The target is a formyltransferase family protein from Xenorhabdus, possibly a single domain of it.

Target sequence: MAPFWLNHFEKKIVNAHSAVLPYARGMYAIEQLTATGNKDAVERAAGATLHYVDTGIDTGAIIERKKLLSLWSLETIWAVKGESYLLAFELMKDYLERSKPFNFIDTLSVEYGTDSPLFTSKTFMDKVKRQAEYCFLKMKGI

The starting design is a 63-residue minibinder: MSQLERLLEAAREVRDAAARGADALEEAERSEPPVEVTDGDTRIRFDPRRGTFTLILLPEDER

Folding the sequences together gives this model.
Amino acid sequence: MAPFWLNHFEKKIVNAHSAVLPYARGMYAIEQLTATGNKDAVERAAGATLHYVDTGIDTGAIIERKKLLSLWSLETIWAVKGESYLLAFELMKDYLERSKPFNFIDTLSVEYGTDSPLFTSKTFMDKVKRQAEYCFLKMKGI
Amino acid sequence: MSQLERLLEAAREVRDAAARGADALEEAERSEPPVEVTDGDTRIRFDPRRGTFTLILLPEDER
């Protein structure tokens, strides 16, 4: 998370994350959140976020967020993951088309509370993948 | 054609793999290298394993 390019860090790096911050941070975030069985948490977190990179994991100032409106129409949690990539691309593209990208203006004010879990790749084992698949279908009512 | 279209195509390939299921998505994430393009003053990187696009403003002497 802190490669050598952070030596040039002064609002020169933006990230498009495939979940809605602050509601799901880190690696495989929407999948691991889904595995918890909390439907309301998944509804809040499904989508994408454009944010400045700071020294934390997915904690930089938020530029824009978009919710995945198709969430419950998708057949699997994996389809949700895939569509969130496309939504993140749209955020990145729209940002690059602004008149002054990389200016530190118009950020969203959000509070990081108890609903800001951080997930790592170390916890994304086969049983968690299977649980995410099961929980997603249960949330859809299947 | 455009550099952004290359990024979009890469993201669509992962999305299409995901539509086929978990095994196909895992294979795409494992076998697909990160895609990096330059668009104007910005370097953009799509990393399938991270599910992110990282945008870096290039230093003035690299433009």

The site combines a strand edge, around target K12 to S18, with a helical face running from W78 to L96. The binder's third strand pairs with that edge, while its first two helices and second strand cover the helical face.

All structures and binding effects here are computed, not measured. Each candidate is compared with the baseline, meaning the best design so far, and edited positions always belong to the binder.

## Candidate 1: positions 7 and 55

The edits are L to M at position 7 and L to E at position 55. Binder L7 rests on target F89, while L55 pairs its backbone with target V14 and packs against V14, M92, Y95 and L96. The predicted effect is unfavorable for binding.

M7 keeps its contact, but E55 holds only target V14, and the strand's backbone bond to target K12 disappears. A carboxylate in a greasy patch is the likely problem, though neither edit is tested separately.

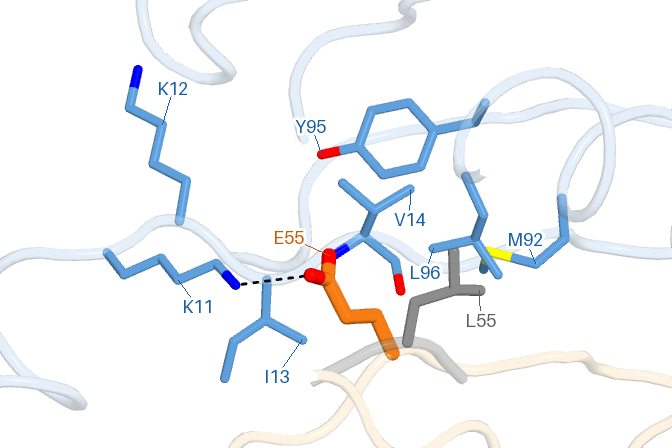
L to E at position 55, with the old side chain gray, the new one orange, and target residues including V14, M92, Y95 and L96 blue. Here and below, any dashes link polar atoms that lie close in one sampled model; the text goes by what most predictions agree on, which may be fewer bonds.

## Candidate 2: positions 8 and 14

In the first helix, L to M at position 8 comes with V to L at position 14. The old residues touch target F89 and Y85, respectively. This variant is predicted to bind far less tightly than the baseline.

Both contacts survive and M8 adds target K93, while binder A18 and T52 lose their packing. These small shifts do not explain so large a drop.

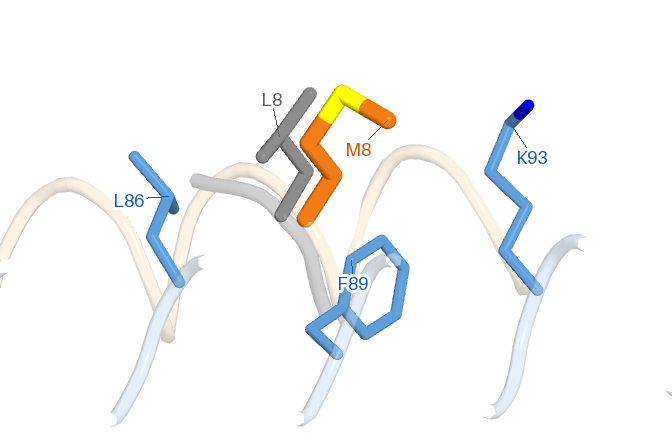
L to M at position 8, beside target L86, F89 and K93.

## Candidate 3: positions 15 and 46

Next come R to K at position 15 and F to L at position 46. Binder R15 lies across target G82, E83 and L86, forming a salt bridge with E83, and binder F46 meets target Y85. As a variant of the baseline, this is a much weaker predicted binder.

K15 keeps the salt bridge and L46 still touches target Y85, but the backbone of binder P48 loses its hydrogen bond to that tyrosine. Side-chain shape may matter at either position, even with charge and hydrophobicity conserved.

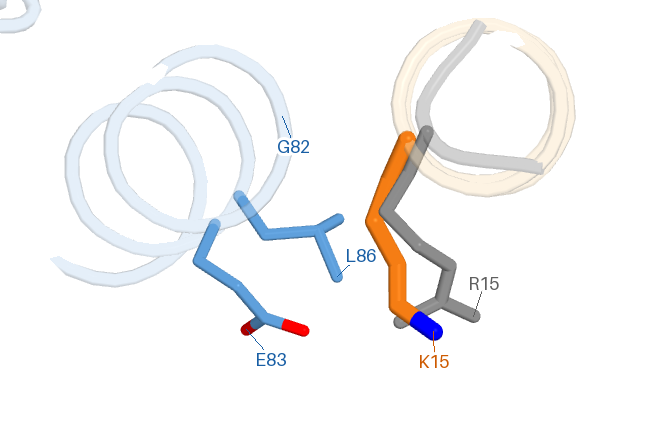
R to K at position 15, with target G82, E83 and L86.

## Candidate 4: positions 4 and 15

This pairs L to V at position 4 with R to N at position 15. Binder L4 only grazes target F89, M92, K93 and L96, whereas R15 makes the salt bridge to target E83. The mutant is expected to bind far less avidly than the baseline.

V4 settles against target F89, and N15 trades the salt bridge for a hydrogen bond to the backbone of target E83. Losing the charge pair is a plausible cost, although the valine may contribute.

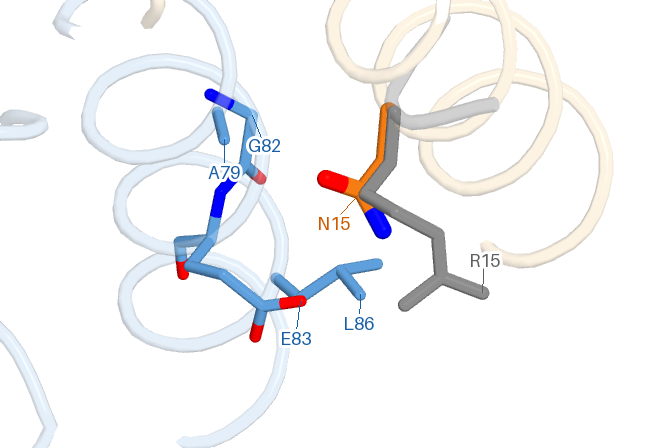
R to N at position 15, near target A79, G82, E83 and L86.

## Candidate 5: position 57

The single edit is L to I at position 57. This leucine pairs its backbone with target K12 and leans on K12 and F102. Predicted binding after the edit is worse than that of the baseline.

I57 retains target K12 but loses F102, and binder A18 slips off target W78. Moving the branch closer to the backbone probably leaves the side chain poorly shaped to reach the phenyl ring.

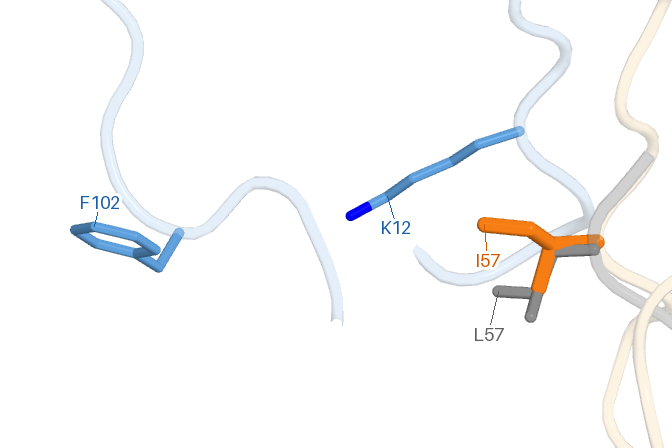
L to I at position 57, alongside target K12 and F102.

## Candidate 6: position 22

Here the edit is A to G at position 22, in the second helix, where the alanine sits against target W78. With this edit, predicted binding improves, and G22 is carried forward in the new baseline.

The glycine hardly reaches target W78, and binder A18 also eases away from it. Fewer contacts do not explain a gain by themselves. Perhaps removing the methyl group relieves crowding by the indole, or glycine permits a more comfortable backbone conformation.

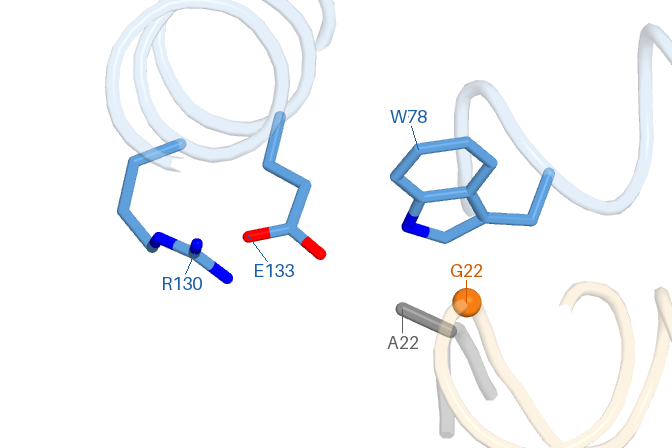
A to G at position 22, with target W78, R130 and E133.

## Candidate 7: positions 4 and 57

The edits are L to N at position 4 and L to Q at position 57. In the current baseline, L4 touches target M92, and L57 touches target K12 and F102. The computed effect is strongly unfavorable for binding.

Q57 keeps its partners, but N4 makes only glancing contact. Binder T42 leaves target L96 and F102, and binder I44 leaves target M92. Polar amides probably make poor substitutes for leucine over this nonpolar surface.

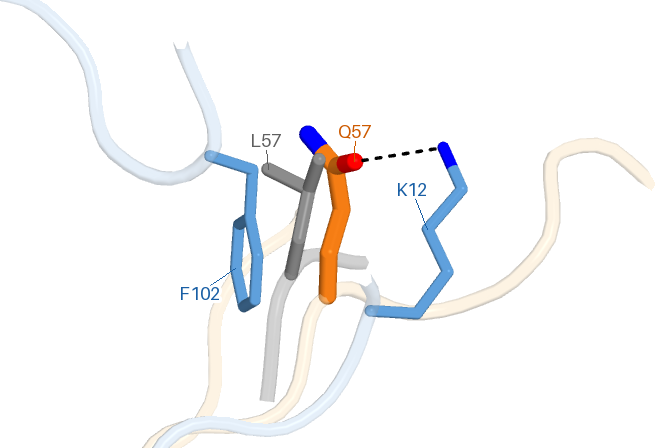
L to Q at position 57, next to target K12 and F102.

## Candidate 8: positions 15 and 18

R to Y at position 15 accompanies A to S at position 18. Binder R15 pairs with target E83, while A18 skims target T76, W78, A79 and G82. By prediction, this variant may well bind far less tightly than the baseline.

Y15 hydrogen-bonds to target E83 and S18 to the backbone of target W78, while binder T42 and I44 loosen as in candidate 7. Neutral hydrogen bonds may not repay the lost salt bridge and the cost of taking hydroxyls out of water.

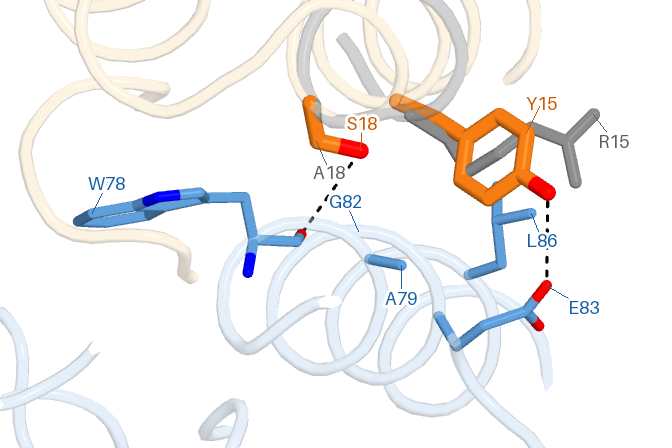
R to Y at position 15 and A to S at position 18, with target W78, G82, E83 and L86.

## Candidate 9: position 4

This edit is L to F at position 4, replacing the first-helix leucine that contacts target M92. As a variant of the baseline, it is a weaker predicted binder.

F4 actually touches more, spreading over target F89, M92, K93 and L96. The contacts therefore do not explain the result, though the rigid ring might fit only with some strain.

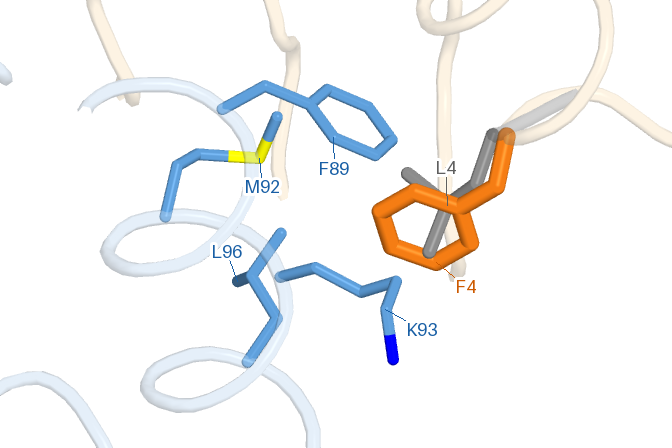
L to F at position 4, among target F89, M92, K93 and L96.

## Candidate 10: position 44

On the second strand, I to F at position 44 changes a residue lying against target M92 and L96. The mutant is expected to bind much less avidly than the baseline.

F44 keeps both partners and adds target F89, while neighboring binder T42 loses target L96 and F102. The ring may be too bulky for the gap between strand and helix.

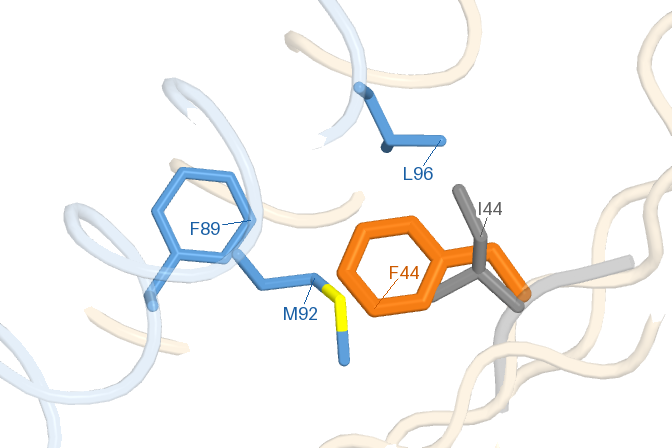
I to F at position 44, facing target F89, M92 and L96.

## Candidate 11: positions 15 and 50

The edits are R to A at position 15 and R to K at position 50. R15 bridges to target E83, and the loop residue R50 now just brushes target M27. Modelled binding after these edits is far worse than that of the baseline.

K50 makes fuller contact with target M27, while A15 keeps target G82 and L86 but loses E83. The missing salt bridge is again the natural suspect, although some second-strand packing goes too.

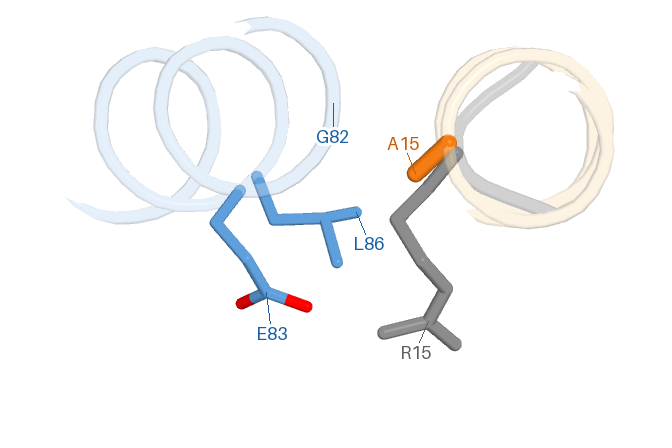
R to A at position 15, opposite target G82, E83 and L86.

## Candidate 12: position 42

T to E at position 42 alters a second-strand residue that rests on target L96 and F102. With this edit, predicted binding suffers.

E42 only skirts target L96 and S99, and binder I44 and F53 lose target M92 and A16, respectively. Threonine favors strands and offers a methyl group, so it probably suits this nonpolar spot better than a flexible, charged glutamate.

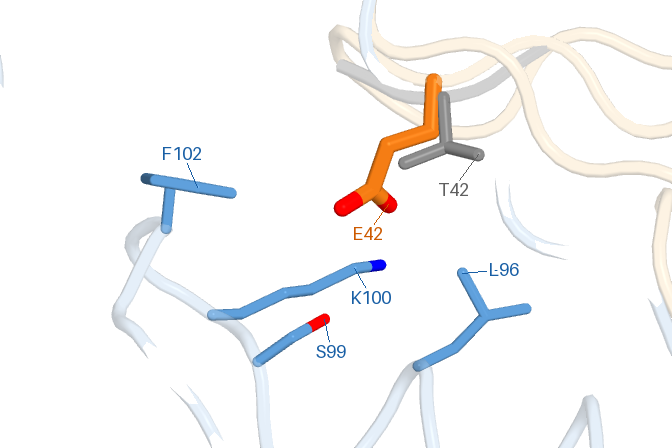
T to E at position 42, near target L96, S99, K100 and F102.

## Candidate 13: position 29

The edit is E to N at position 29, where the second-helix glutamate hydrogen-bonds to target Y85. The predicted effect is very unfavorable for binding.

N29 scarcely reaches target Y28 and Y85, and the hydrogen bond is gone, suggesting that asparagine is too short. Binder T42 and I44 also loosen, but that happens after many unrelated edits and says little about this one.

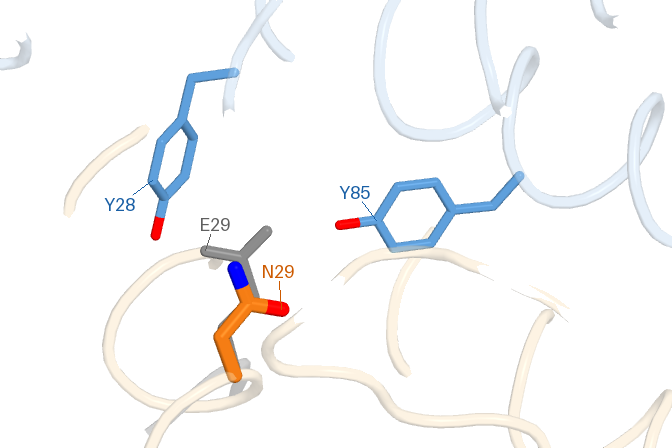
E to N at position 29, with target Y28 and Y85.

## Candidate 14: positions 46 and 53

This combines F to M at position 46 with F to L at position 53. F46 contacts target Y85, while F53 pairs its backbone with target A16 and nestles among A16, A88, F89 and M92. The variant is predicted to bind less tightly than the baseline.

M46 keeps its partner, but L53 stops packing against target A16 and A88, and binder E29 loses its bond to target Y85. The replacements probably fill these spaces less completely than the rings do.

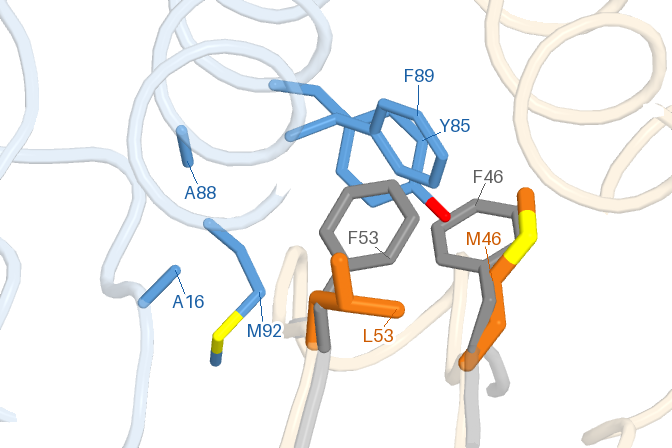
F to L at position 53 and F to M at position 46, with target A16, Y85, A88, F89 and M92.

## Candidate 15: positions 12 and 18

Here R to M at position 12 joins A to Y at position 18. Both old residues make only light contact, R12 with target L86 and A18 around target W78 and G82. As a variant of the baseline, this is a far weaker binder in the computed comparison.

M12 stays peripheral, while Y18 presses against target W78, K81 and Y85 and hydrogen-bonds to Y85. Binder D23 ends up near the like-charged target D126. The large ring may be shifting the helices, though the edits cannot be separated.

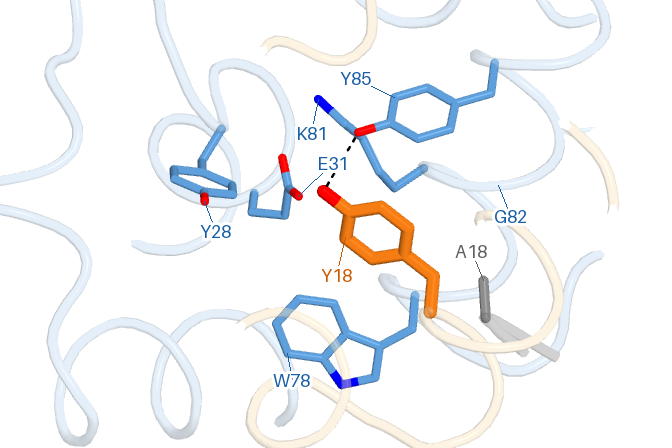
A to Y at position 18, with target residues including W78, K81 and Y85.

## Candidate 16: positions 29 and 55

The edits are E to R at position 29 and L to V at position 55. E29 hydrogen-bonds to target Y85, and L55 contacts target V14, M92, Y95 and L96. The mutant is expected to bind more avidly than the baseline, so both edits are carried forward with G22.

R29 keeps the bond to target Y85, lies along target Y28 and K81, and gains a salt bridge to target E31, which may outweigh the nearby positive charge of K81. V55 preserves the backbone pairing but swaps the leucine's packing partners for target F102. Valine also suits a strand, so either edit could be responsible.

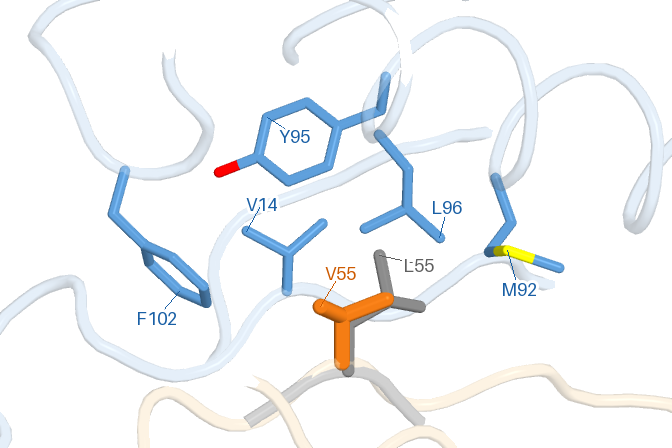
L to V at position 55, with target V14, M92, Y95, L96 and F102.

## Candidate 17: position 8

L to W at position 8 replaces a first-helix leucine touching target F89. Predicted binding after the edit is about on par with that of the baseline, which keeps its leucine.

W8 contacts the same phenylalanine and gains nothing else. The position seems to have room for extra bulk without rewarding it.

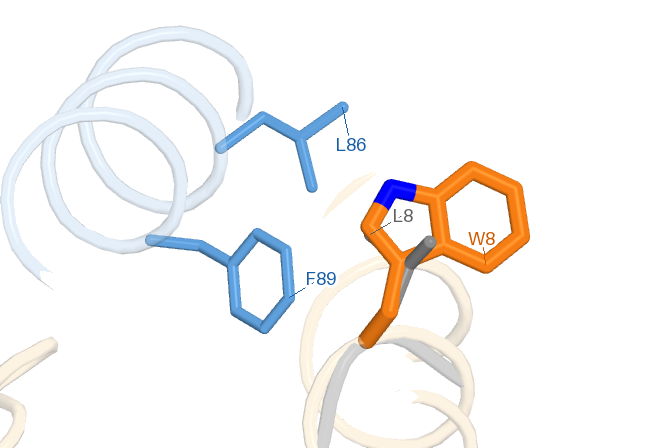
L to W at position 8, beside target L86 and F89.

## Candidate 18: position 53

The edit is F to I at position 53, whose ring now sits against target A88, F89 and M92. With this edit, predicted binding suffers badly.

I53 keeps the backbone bond to target A16 but loses A88, and farther away binder R29 loses target Y28 and E31. Leucine at this position also misses target A88, which suggests that the ring's reach helps seat the binder.

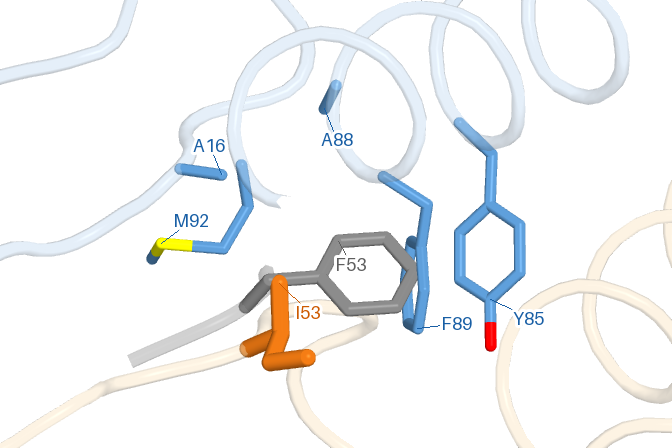
F to I at position 53, among target A16, Y85, A88, F89 and M92.

## Candidate 19: positions 22 and 56

G to A at position 22 comes with I to V at position 56. Binder G22 hardly contacts target W78, and I56 lies against target I13. The predicted effect is strongly unfavorable for binding.

A22 rests on target W78 again and V56 retains target I13, while binder L4 and L25 lose target M92 and K81, respectively. This agrees with the earlier preference for glycine, but the smaller valine may share the blame.

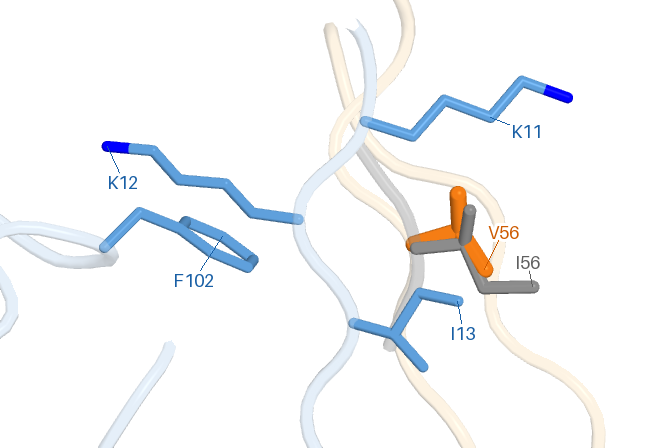
I to V at position 56, near target K11, K12, I13 and F102.

## The resulting design

The best design is candidate 16, carrying A to G at position 22, E to R at position 29 and L to V at position 55. It is predicted to bind far better than the start, and its interface is modelled with confidence.

Final sequence: MSQLERLLEAAREVRDAAARGGDALEEARRSEPPVEVTDGDTRIRFDPRRGTFTVILLPEDER

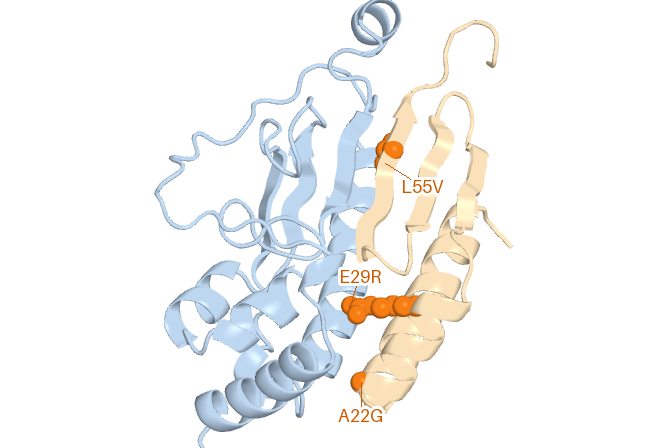
The whole final complex, with the target pale blue, the binder pale orange and side chains that differ from the start as orange spheres.

The predictions favor a binder strand that pairs with target K12, V14 and A16 through positions 57, 55 and 53. They prefer leucine at 57, a nonpolar residue such as valine at 55, and phenylalanine at 53. Alongside, binder L4, T42 and I44 cover target M92, L96 and F102 with uncharged side chains of moderate size, while binder L7, L8 and F46 meet the rings of target F89 and Y85.

The favored polar anchors are long: arginine at 15 for target E83, and arginine at 29 for target Y85 and E31. The evidence for both arginines comes from paired edits. Near target W78, small residues fare best, with glycine at 22 and probably alanine at 18.

The predictions argue against acids or amides on the hydrophobic patch, aromatic bulk at binder positions 4, 18 and 44, and shorter side chains at 15, 29 and 53. Extra contact alone is a poor guide, since several candidates touch more of the target and are still predicted to bind less well.